Side-chain swaps in a nanobody against an Enterococcus DUF4279 protein

The target was a DUF4279 domain-containing protein from Enterococcus, or possibly a single domain of it.

Target sequence: MDETKLPIIEISLVLSSRTMETTKITDLLQIDPTTERSIDDWPDVIKNNTNLFTELKPRNEWNWTTKFQKCISVNEALLELINQFNKSITKINEISEEFSIGKSVTVLVHAKSFNMPEIGLEINTIEFLNRIKAPIYFDIYTY

Starting nanobody, numbered sequentially along the chain: EVQLVESGGGVVQPGGSLRLSCVASRIPISRLDTAWYRQTPGNQRDWLATILRNGQLFYADSVKGRFTVSRDNAKNTVYLQMNSLRPEDTALYYCRDMNGGYWGQGTLVTVSS

Folding the sequences together gives this model.
Amino acid sequence: MDETKLPIIEISLVLSSRTMETTKITDLLQIDPTTERSIDDWPDVIKNNTNLFTELKPRNEWNWTTKFQKCISVNEALLELINQFNKSITKINEISEEFSIGKSVTVLVHAKSFNMPEIGLEINTIEFLNRIKAPIYFDIYTY
Amino acid sequence: EVQLVESGGGVVQPGGSLRLSCVASRIPISRLDTAWYRQTPGNQRDWLATILRNGQLFYADSVKGRFTVSRDNAKNTVYLQMNSLRPEDTALYYCRDMNGGYWGQGTLVTVSS
Repeated sequence: MDETKLPIIEISLVLSSRTMETTKITDLLQIDPTTERSIDDWPDVIKNNTNLFTELKPRNEWNWTTKFQKCISVNEALLELINQFNKSITKINEISEEFSIGKSVTVLVHAKSFNMPEIGLEINTIEFLNRIKAPIYFDIYTY
Repeated sequence: EVQLVESGGGVVQPGGSLRLSCVASRIPISRLDTAWYRQTPGNQRDWLATILRNGQLFYADSVKGRFTVSRDNAKNTVYLQMNSLRPEDTALYYCRDMNGGYWGQGTLVTVSS
């Protein structure tokens, strides 16, 4: 039996649009997503509903997500994302502004409450988030 | 990656009822837009119902009035209550995160006399 279980951390860059297909996002960026979702996968009764709050409306989603990282630091897990996209920031921002593409970074943490990872962001990580103009969200699940 | 696992399938007679469960791991079910689908051999998966993260519910016309979706956040579970079952409801049933990409193995429902 394992005496210690490290936190599991998963980092995602999410690009979203109600109108632009994810294949076009890939073509513009020349970077493949790890997963993608089409607004067309949604039933028409939901996709075409004009009364949904904006945040609930179905979207095309282009996702680049790290593999599980068993580590003790959220910042350390974020370095993989930074290394992947540091040279793409300008292109991502140009596309986002021209085509109104939403951007966000999501941190999923799955950990025992007594083994929570360090949740601190180093200056370099903060600078990356500021340059890419993406909010960061934490989804923390303890057990 | 989000994992949803279906259970509760079985054999019932026409007119009977059955409740299916969809249990989430790694993420609270309240953060997901969860949908139920079903599939018969040789056919595409048919959408049945969706519960959005804010609790709004949508149903396909074919099941409206007979099937009900509910969510229990404390158990991290979405349910599909199926009433007035008919032989044509026999299928492999799946739950899915509408924003996720993969399908589980499903749970089999058989309606036969």

Every structure and binding outcome here was computed, and nothing was measured.

The first variant was R26L/F58D. In the starting nanobody, R26 in CDR1 rested against target H110, while F58 in CDR2 covered the target's V45, I46 and L52. Predicted binding was far weaker, and the starting design remained the incumbent, the best so far and the base for further swaps. The variant could not be placed reliably on the target, so its contacts were unknown. Putting a charged aspartate against hydrophobic side chains was a likely cost, although the swap at position 26 may also have contributed.

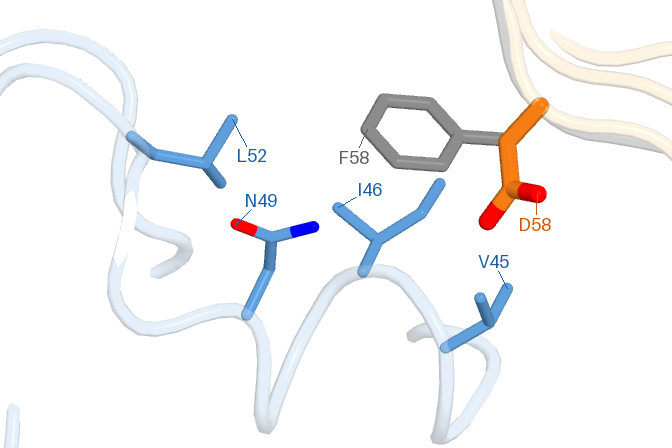
F58D is overlaid on the earlier design's pose near target V45, I46, N49 and L52, with the old side chain gray, the new one orange and target residues blue. In every panel, a dashed line is a polar contact in that particular model; a bond that most other predictions lack is treated as absent in the text.

M98F put an aromatic ring in CDR3, replacing a methionine that lay against target W42. Predicted affinity was much lower, and no dependable model of the complex emerged. Phenylalanine often pairs well with tryptophan, but it is wider and stiffer than methionine, and the space beside W42 may have required a chain that could bend.

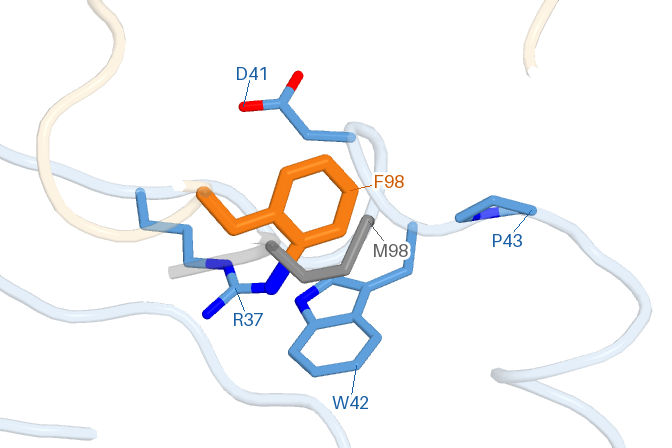
M98F is shown with target R37, D41, W42 and P43.

L52V shortened the nanobody's L52, a CDR2 residue that touched both target W42 and the target's own L52. This variant was predicted to bind more weakly. The valine still met target L52 but no longer reached W42, and nanobody F58 lost its contact with target V45. Both side chains are hydrophobic, so the loss probably came from valine's shorter reach and different branching.

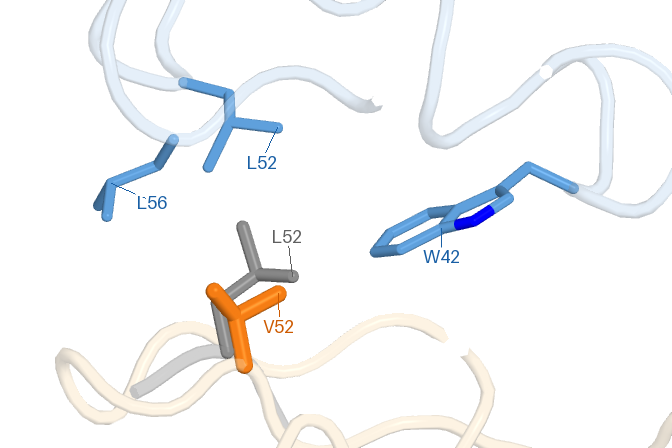
The nanobody swap L52V appears beside the target's W42, L52 and L56.

D33S/M98Q changed D33 in CDR1 and M98 in CDR3, both of which leaned on target W42. The predicted effect was strongly negative, and the variant had no clear binding geometry. Serine is shorter than aspartate, and glutamine is about as long as methionine but much more polar. Together they may have left the tryptophan poorly covered, though the share of each swap could not be separated.

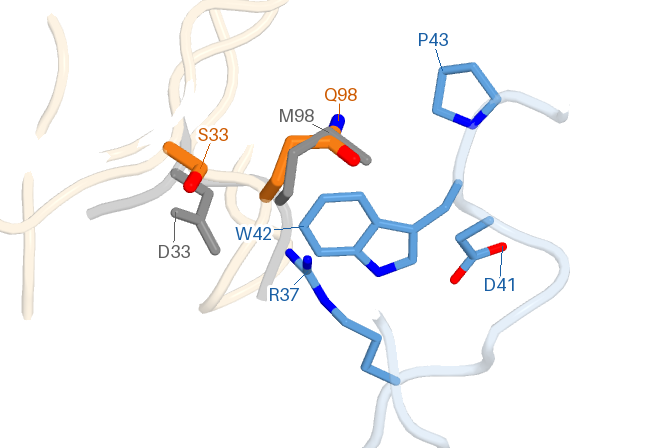
D33S/M98Q is drawn with target R37, D41, W42 and P43.

R26M/T50Y replaced the arginine next to target H110 and a CDR2 threonine that sat against target I46. The modelled interaction got much weaker, leaving the new contacts uncertain. Tyrosine may have been too large for the space that threonine filled, or the arginine may have mattered in itself. As in R26L/F58D, a second swap obscured the role of position 26.

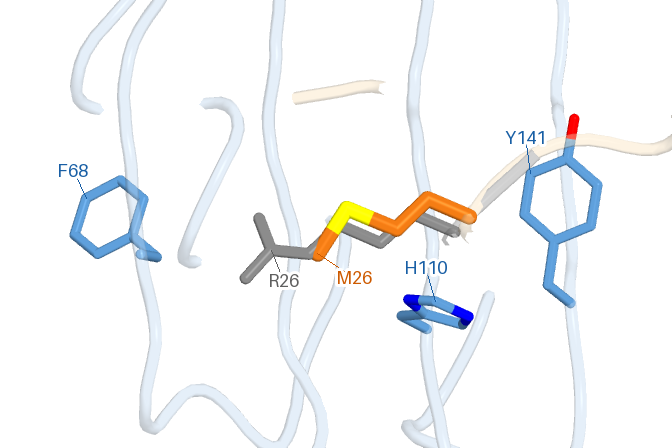
R26M is shown near target F68, H110 and Y141.

F58L exchanged the ring lying across target V45, I46 and L52 for a smaller, branched hydrocarbon. Predicted affinity fell far below the incumbent's, and the nanobody's position on the target became uncertain. Because this swap came alone, it suggested that hydrophobicity was not enough at position 58. The broad, flat face of phenylalanine probably spanned the patch in a way that neither leucine nor aspartate could.

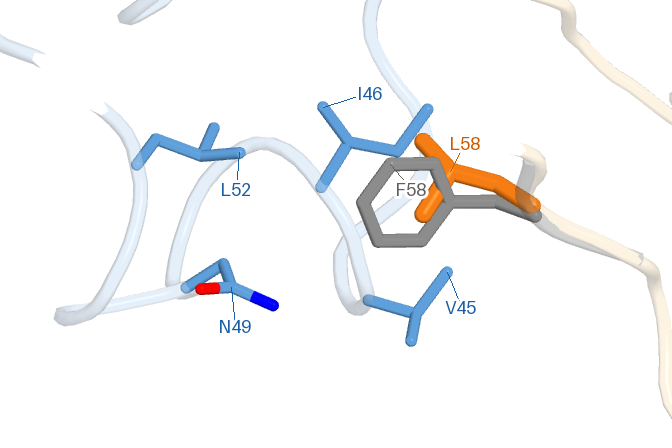
F58L is laid onto the earlier design's pose beside target V45, I46, N49 and L52.

G101Q added a side chain to a CDR3 glycine that only grazed target R37. Predicted binding was essentially unchanged, and the swap was not kept. The glutamine did form a hydrogen bond to the backbone of target E36. Such a bond can bring little net benefit, since both partners give up bonds to water and a flexible side chain must hold still, and that may have been the case here.

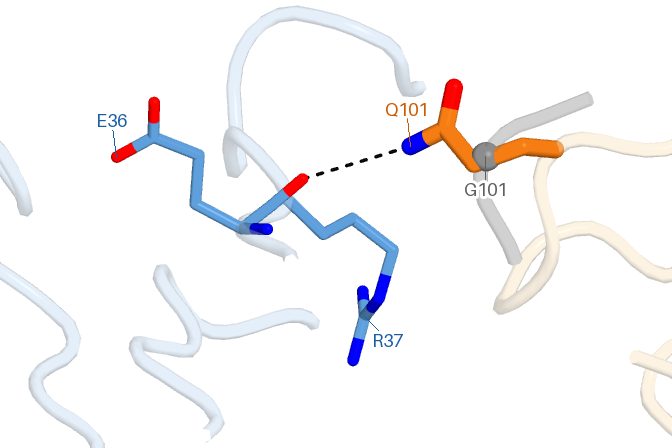
G101Q appears with target E36 and R37.

N99L placed a hydrophobic residue of similar size at a CDR3 position whose backbone hydrogen-bonded to target R37. The variant was predicted to bind far more weakly, and its model was too uncertain to show contacts. A backbone bond does not in principle require asparagine, so the old contact alone did not explain the loss. One possibility was that leucine suited the charged surroundings of R37 poorly.

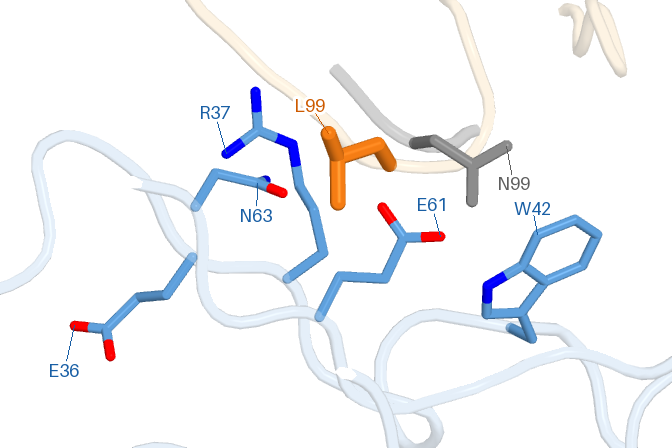
N99L is overlaid on the earlier design's pose among target E36, R37, W42, E61 and N63.

M98W offered target W42 another tryptophan in place of the methionine that had touched it. Predicted binding was much weaker, with no trustworthy arrangement of the two proteins. Read alongside M98F, this suggested that any benefit from pairing aromatic rings was outweighed by the difficulty of fitting a bulky, rigid group at this position.

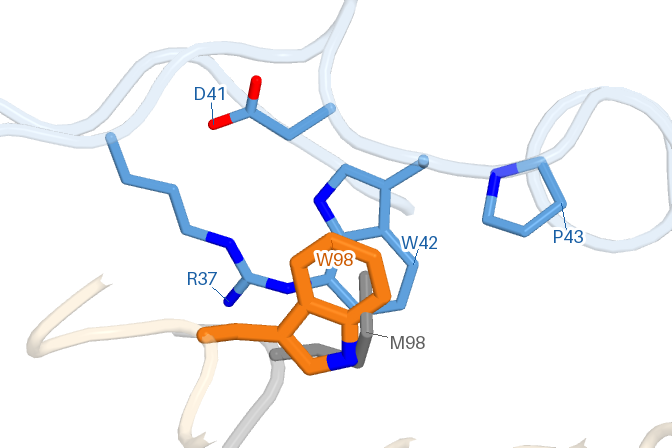
M98W is drawn beside target R37, D41, W42 and P43.

M98F/N99Y made neighboring CDR3 residues aromatic, where the methionine had met target W42 and the asparagine's backbone had bonded to target R37. The predicted effect was large and negative. No reliable complex was available to inspect. M98F had already been very costly alone, so the result showed that tyrosine did not rescue it and said little about N99Y itself.

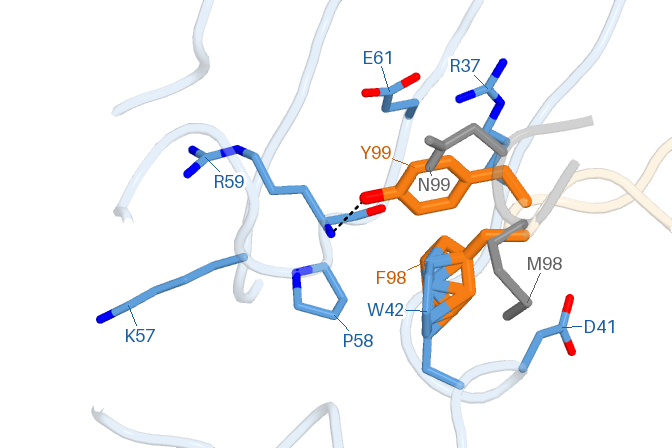
M98F/N99Y is shown with target residues including R37, D41, W42 and E61.

M98K replaced the methionine against target W42 with another long, flexible side chain, this one positively charged. The modelled interaction became far weaker, and the lysine's contacts could not be established. Flexibility alone therefore seemed insufficient. The substitutions tried at position 98 were all consistent with a site that preferred a side chain both slender and nonpolar.

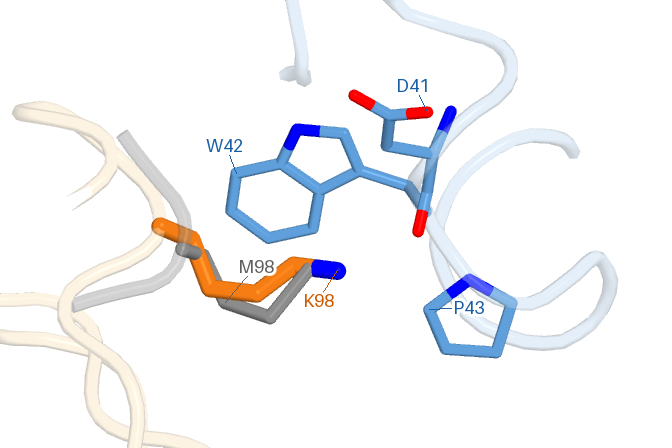
M98K is laid onto the earlier design's pose near target D41, W42 and P43.

D33W/N99H enlarged the aspartate beside target W42 and the asparagine whose backbone bonded to target R37. Predicted affinity stayed about level, so the starting design remained the incumbent. W33 touched target W42 and also reached target L56, and H99 preserved the backbone bond, but nanobody L52 lost its contact with W42. The tryptophan may simply have traded one piece of packing for another. Both positions could evidently accept a ring, at least in this combination.

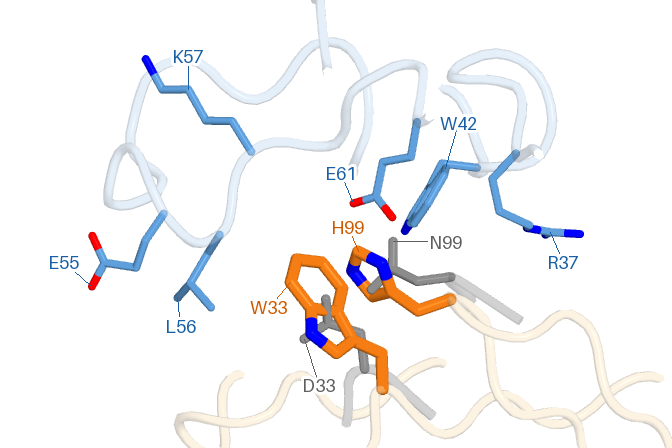
D33W/N99H appears with target R37, W42, E55, L56, K57 and E61.

R53F put a hydrophobic ring in place of a CDR2 arginine that lay along target L56. The variant was predicted to bind much more weakly and could not be positioned with confidence. Contact with a leucine might have seemed to invite phenylalanine. Arginine, however, can pack with its hydrocarbon stem while keeping its charged tip in water or near polar groups, and this site may have needed both properties.

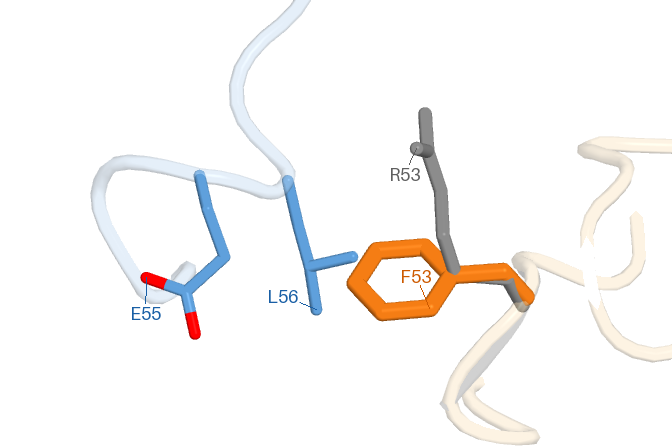
R53F is overlaid on the earlier design's pose next to target E55 and L56.

G100N gave a small polar side chain to a CDR3 glycine in marginal contact with target R37. Predicted affinity was higher, and this variant became the incumbent. N100 itself still only brushed R37, but over in CDR2, R53 gained a hydrogen bond to the backbone of target E55. The local contacts did not explain the gain. Replacing glycine may have restricted the loop and subtly shifted how the nanobody sat.

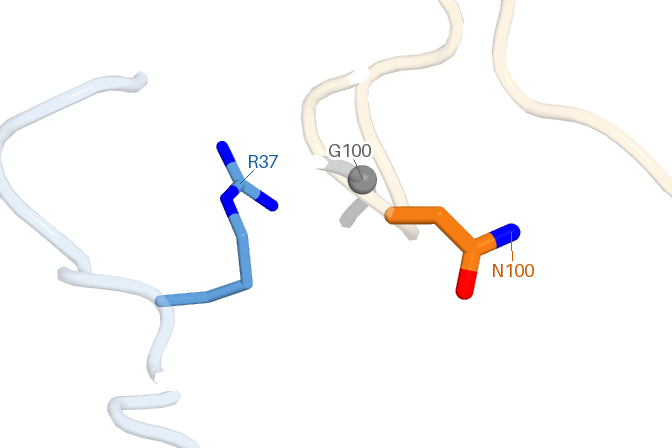
G100N is shown beside target R37.

F58L/R96F was built on the incumbent carrying G100N. There, F58 touched target V45 and I46, while R96 in CDR3 formed a salt bridge with target D41 and lay close to the like charge of target R37. Predicted binding was far weaker, and no convincing complex was obtained. Removing the arginine could have relieved repulsion, but it also removed the charge needed for the salt bridge. Since F58L alone had been very damaging earlier, the effect of R96F remained unresolved.

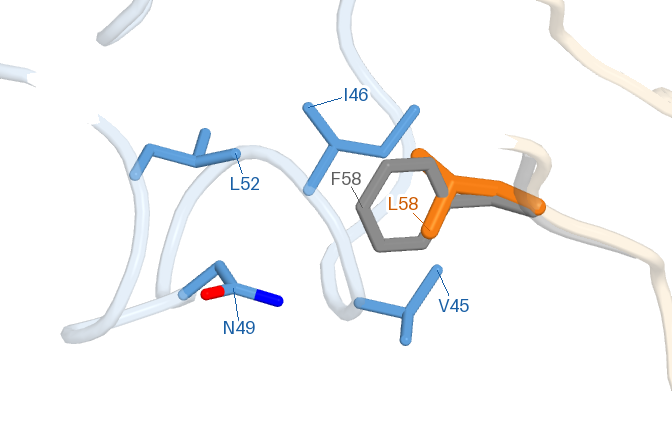
F58L is laid onto the earlier design's pose with target V45, I46, N49 and L52.

P28W/N99K changed a CDR1 proline resting on target Y141 and the asparagine whose backbone bonded to target R37. This variant was predicted to bind more tightly, and both swaps joined G100N in the new incumbent. W28 kept the contact with Y141 and added a hydrogen bond to the backbone of target I140. K99 retained the backbone bond to R37 and formed a salt bridge with target E61. Tryptophan offers a broad surface with a hydrogen-bond donor, and lysine has the reach and charge to meet a glutamate, so either or both could have helped. The nearby E61 also offered a plausible reason why position 99 had accommodated asparagine, histidine and lysine but not leucine.

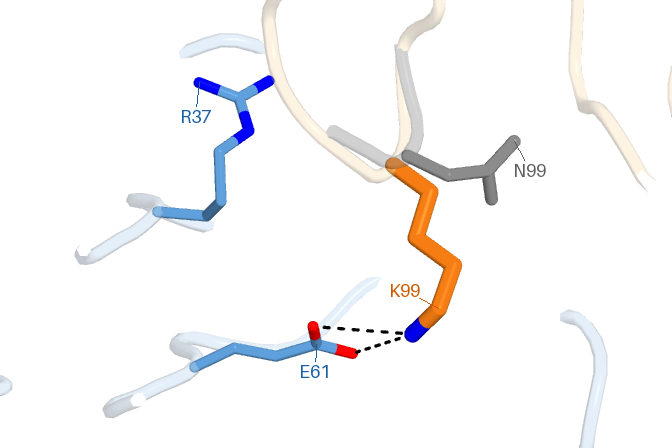
N99K is drawn with target R37 and E61.

L57Q made a CDR2 leucine polar at a position with no consistent target contact. The predicted effect was neutral, and the incumbent stayed. The glutamine likewise found no lasting partner, although elsewhere the backbone of nanobody R26 gained a hydrogen bond to target H110. Position 57 probably contributed little to the interface, despite lying next to the sensitive F58.

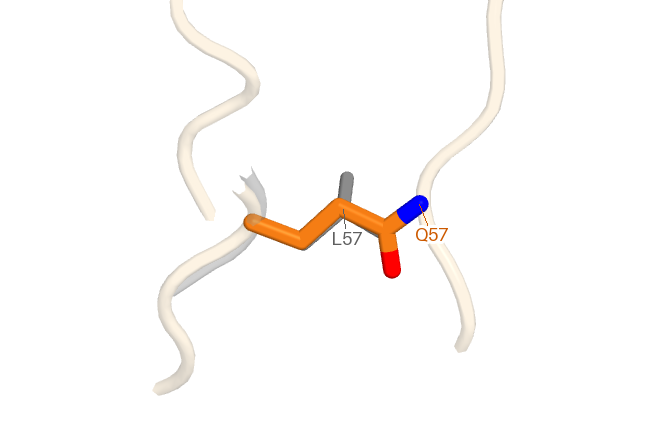
L57Q is shown with no target residue near enough to be drawn.

The best design overall was P28W/N99K/G100N. Its predicted affinity was far higher than that of the starting nanobody, and its interface was modelled with confidence.

Final sequence: EVQLVESGGGVVQPGGSLRLSCVASRIWISRLDTAWYRQTPGNQRDWLATILRNGQLFYADSVKGRFTVSRDNAKNTVYLQMNSLRPEDTALYYCRDMKNGYWGQGTLVTVSS

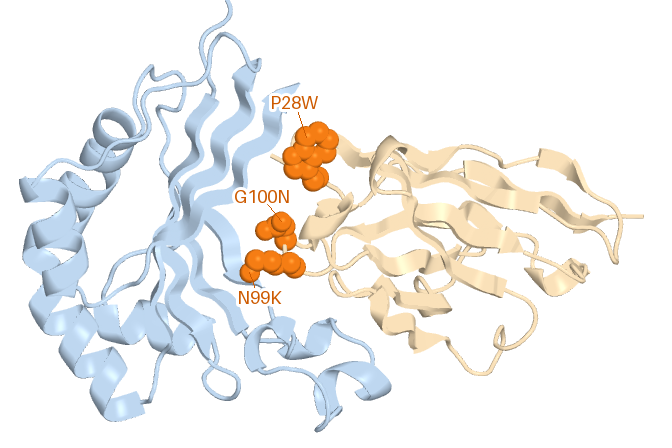
The whole final complex is shown with the target pale blue, the nanobody pale orange and the side chains changed by P28W/N99K/G100N as orange spheres.

The predictions favored a binder that closely fitted the target's hydrophobic surface at W42, P43, V45, I46, L52 and L56. On the nanobody, the clearest preferences were a slender, nonpolar methionine at 98, an aromatic ring at 58 and the reach of leucine at 52. Arginine was favored at 53, where it met both target L56 and the backbone of target E55. Nanobody D33, W47, T50 and N54 completed this packing, though none was tested alone.

Around that surface, the favored design matched the target's charges, pairing nanobody R31 with target D139, R96 with target D41 and K99 with target E61. The backbone of nanobody residues 98 and 99 held target R37. In CDR1, R26, I27 and W28 lay against the target's strand residues H110, L108 and Y141, respectively. Predicted binding was stronger with asparagine in place of glycine at 100, and with tryptophan at 28 and lysine at 99 together, a pair that preserved existing contacts while adding polar ones.

The predictions argued against rings or a positive charge at nanobody position 98, smaller side chains at 52 and 58, phenylalanine at 53 and leucine at 99. They also suggested judging any new contact by its effect on the whole interface, since an added hydrogen bond at 101 and wider packing at 33 came with no gain in predicted affinity.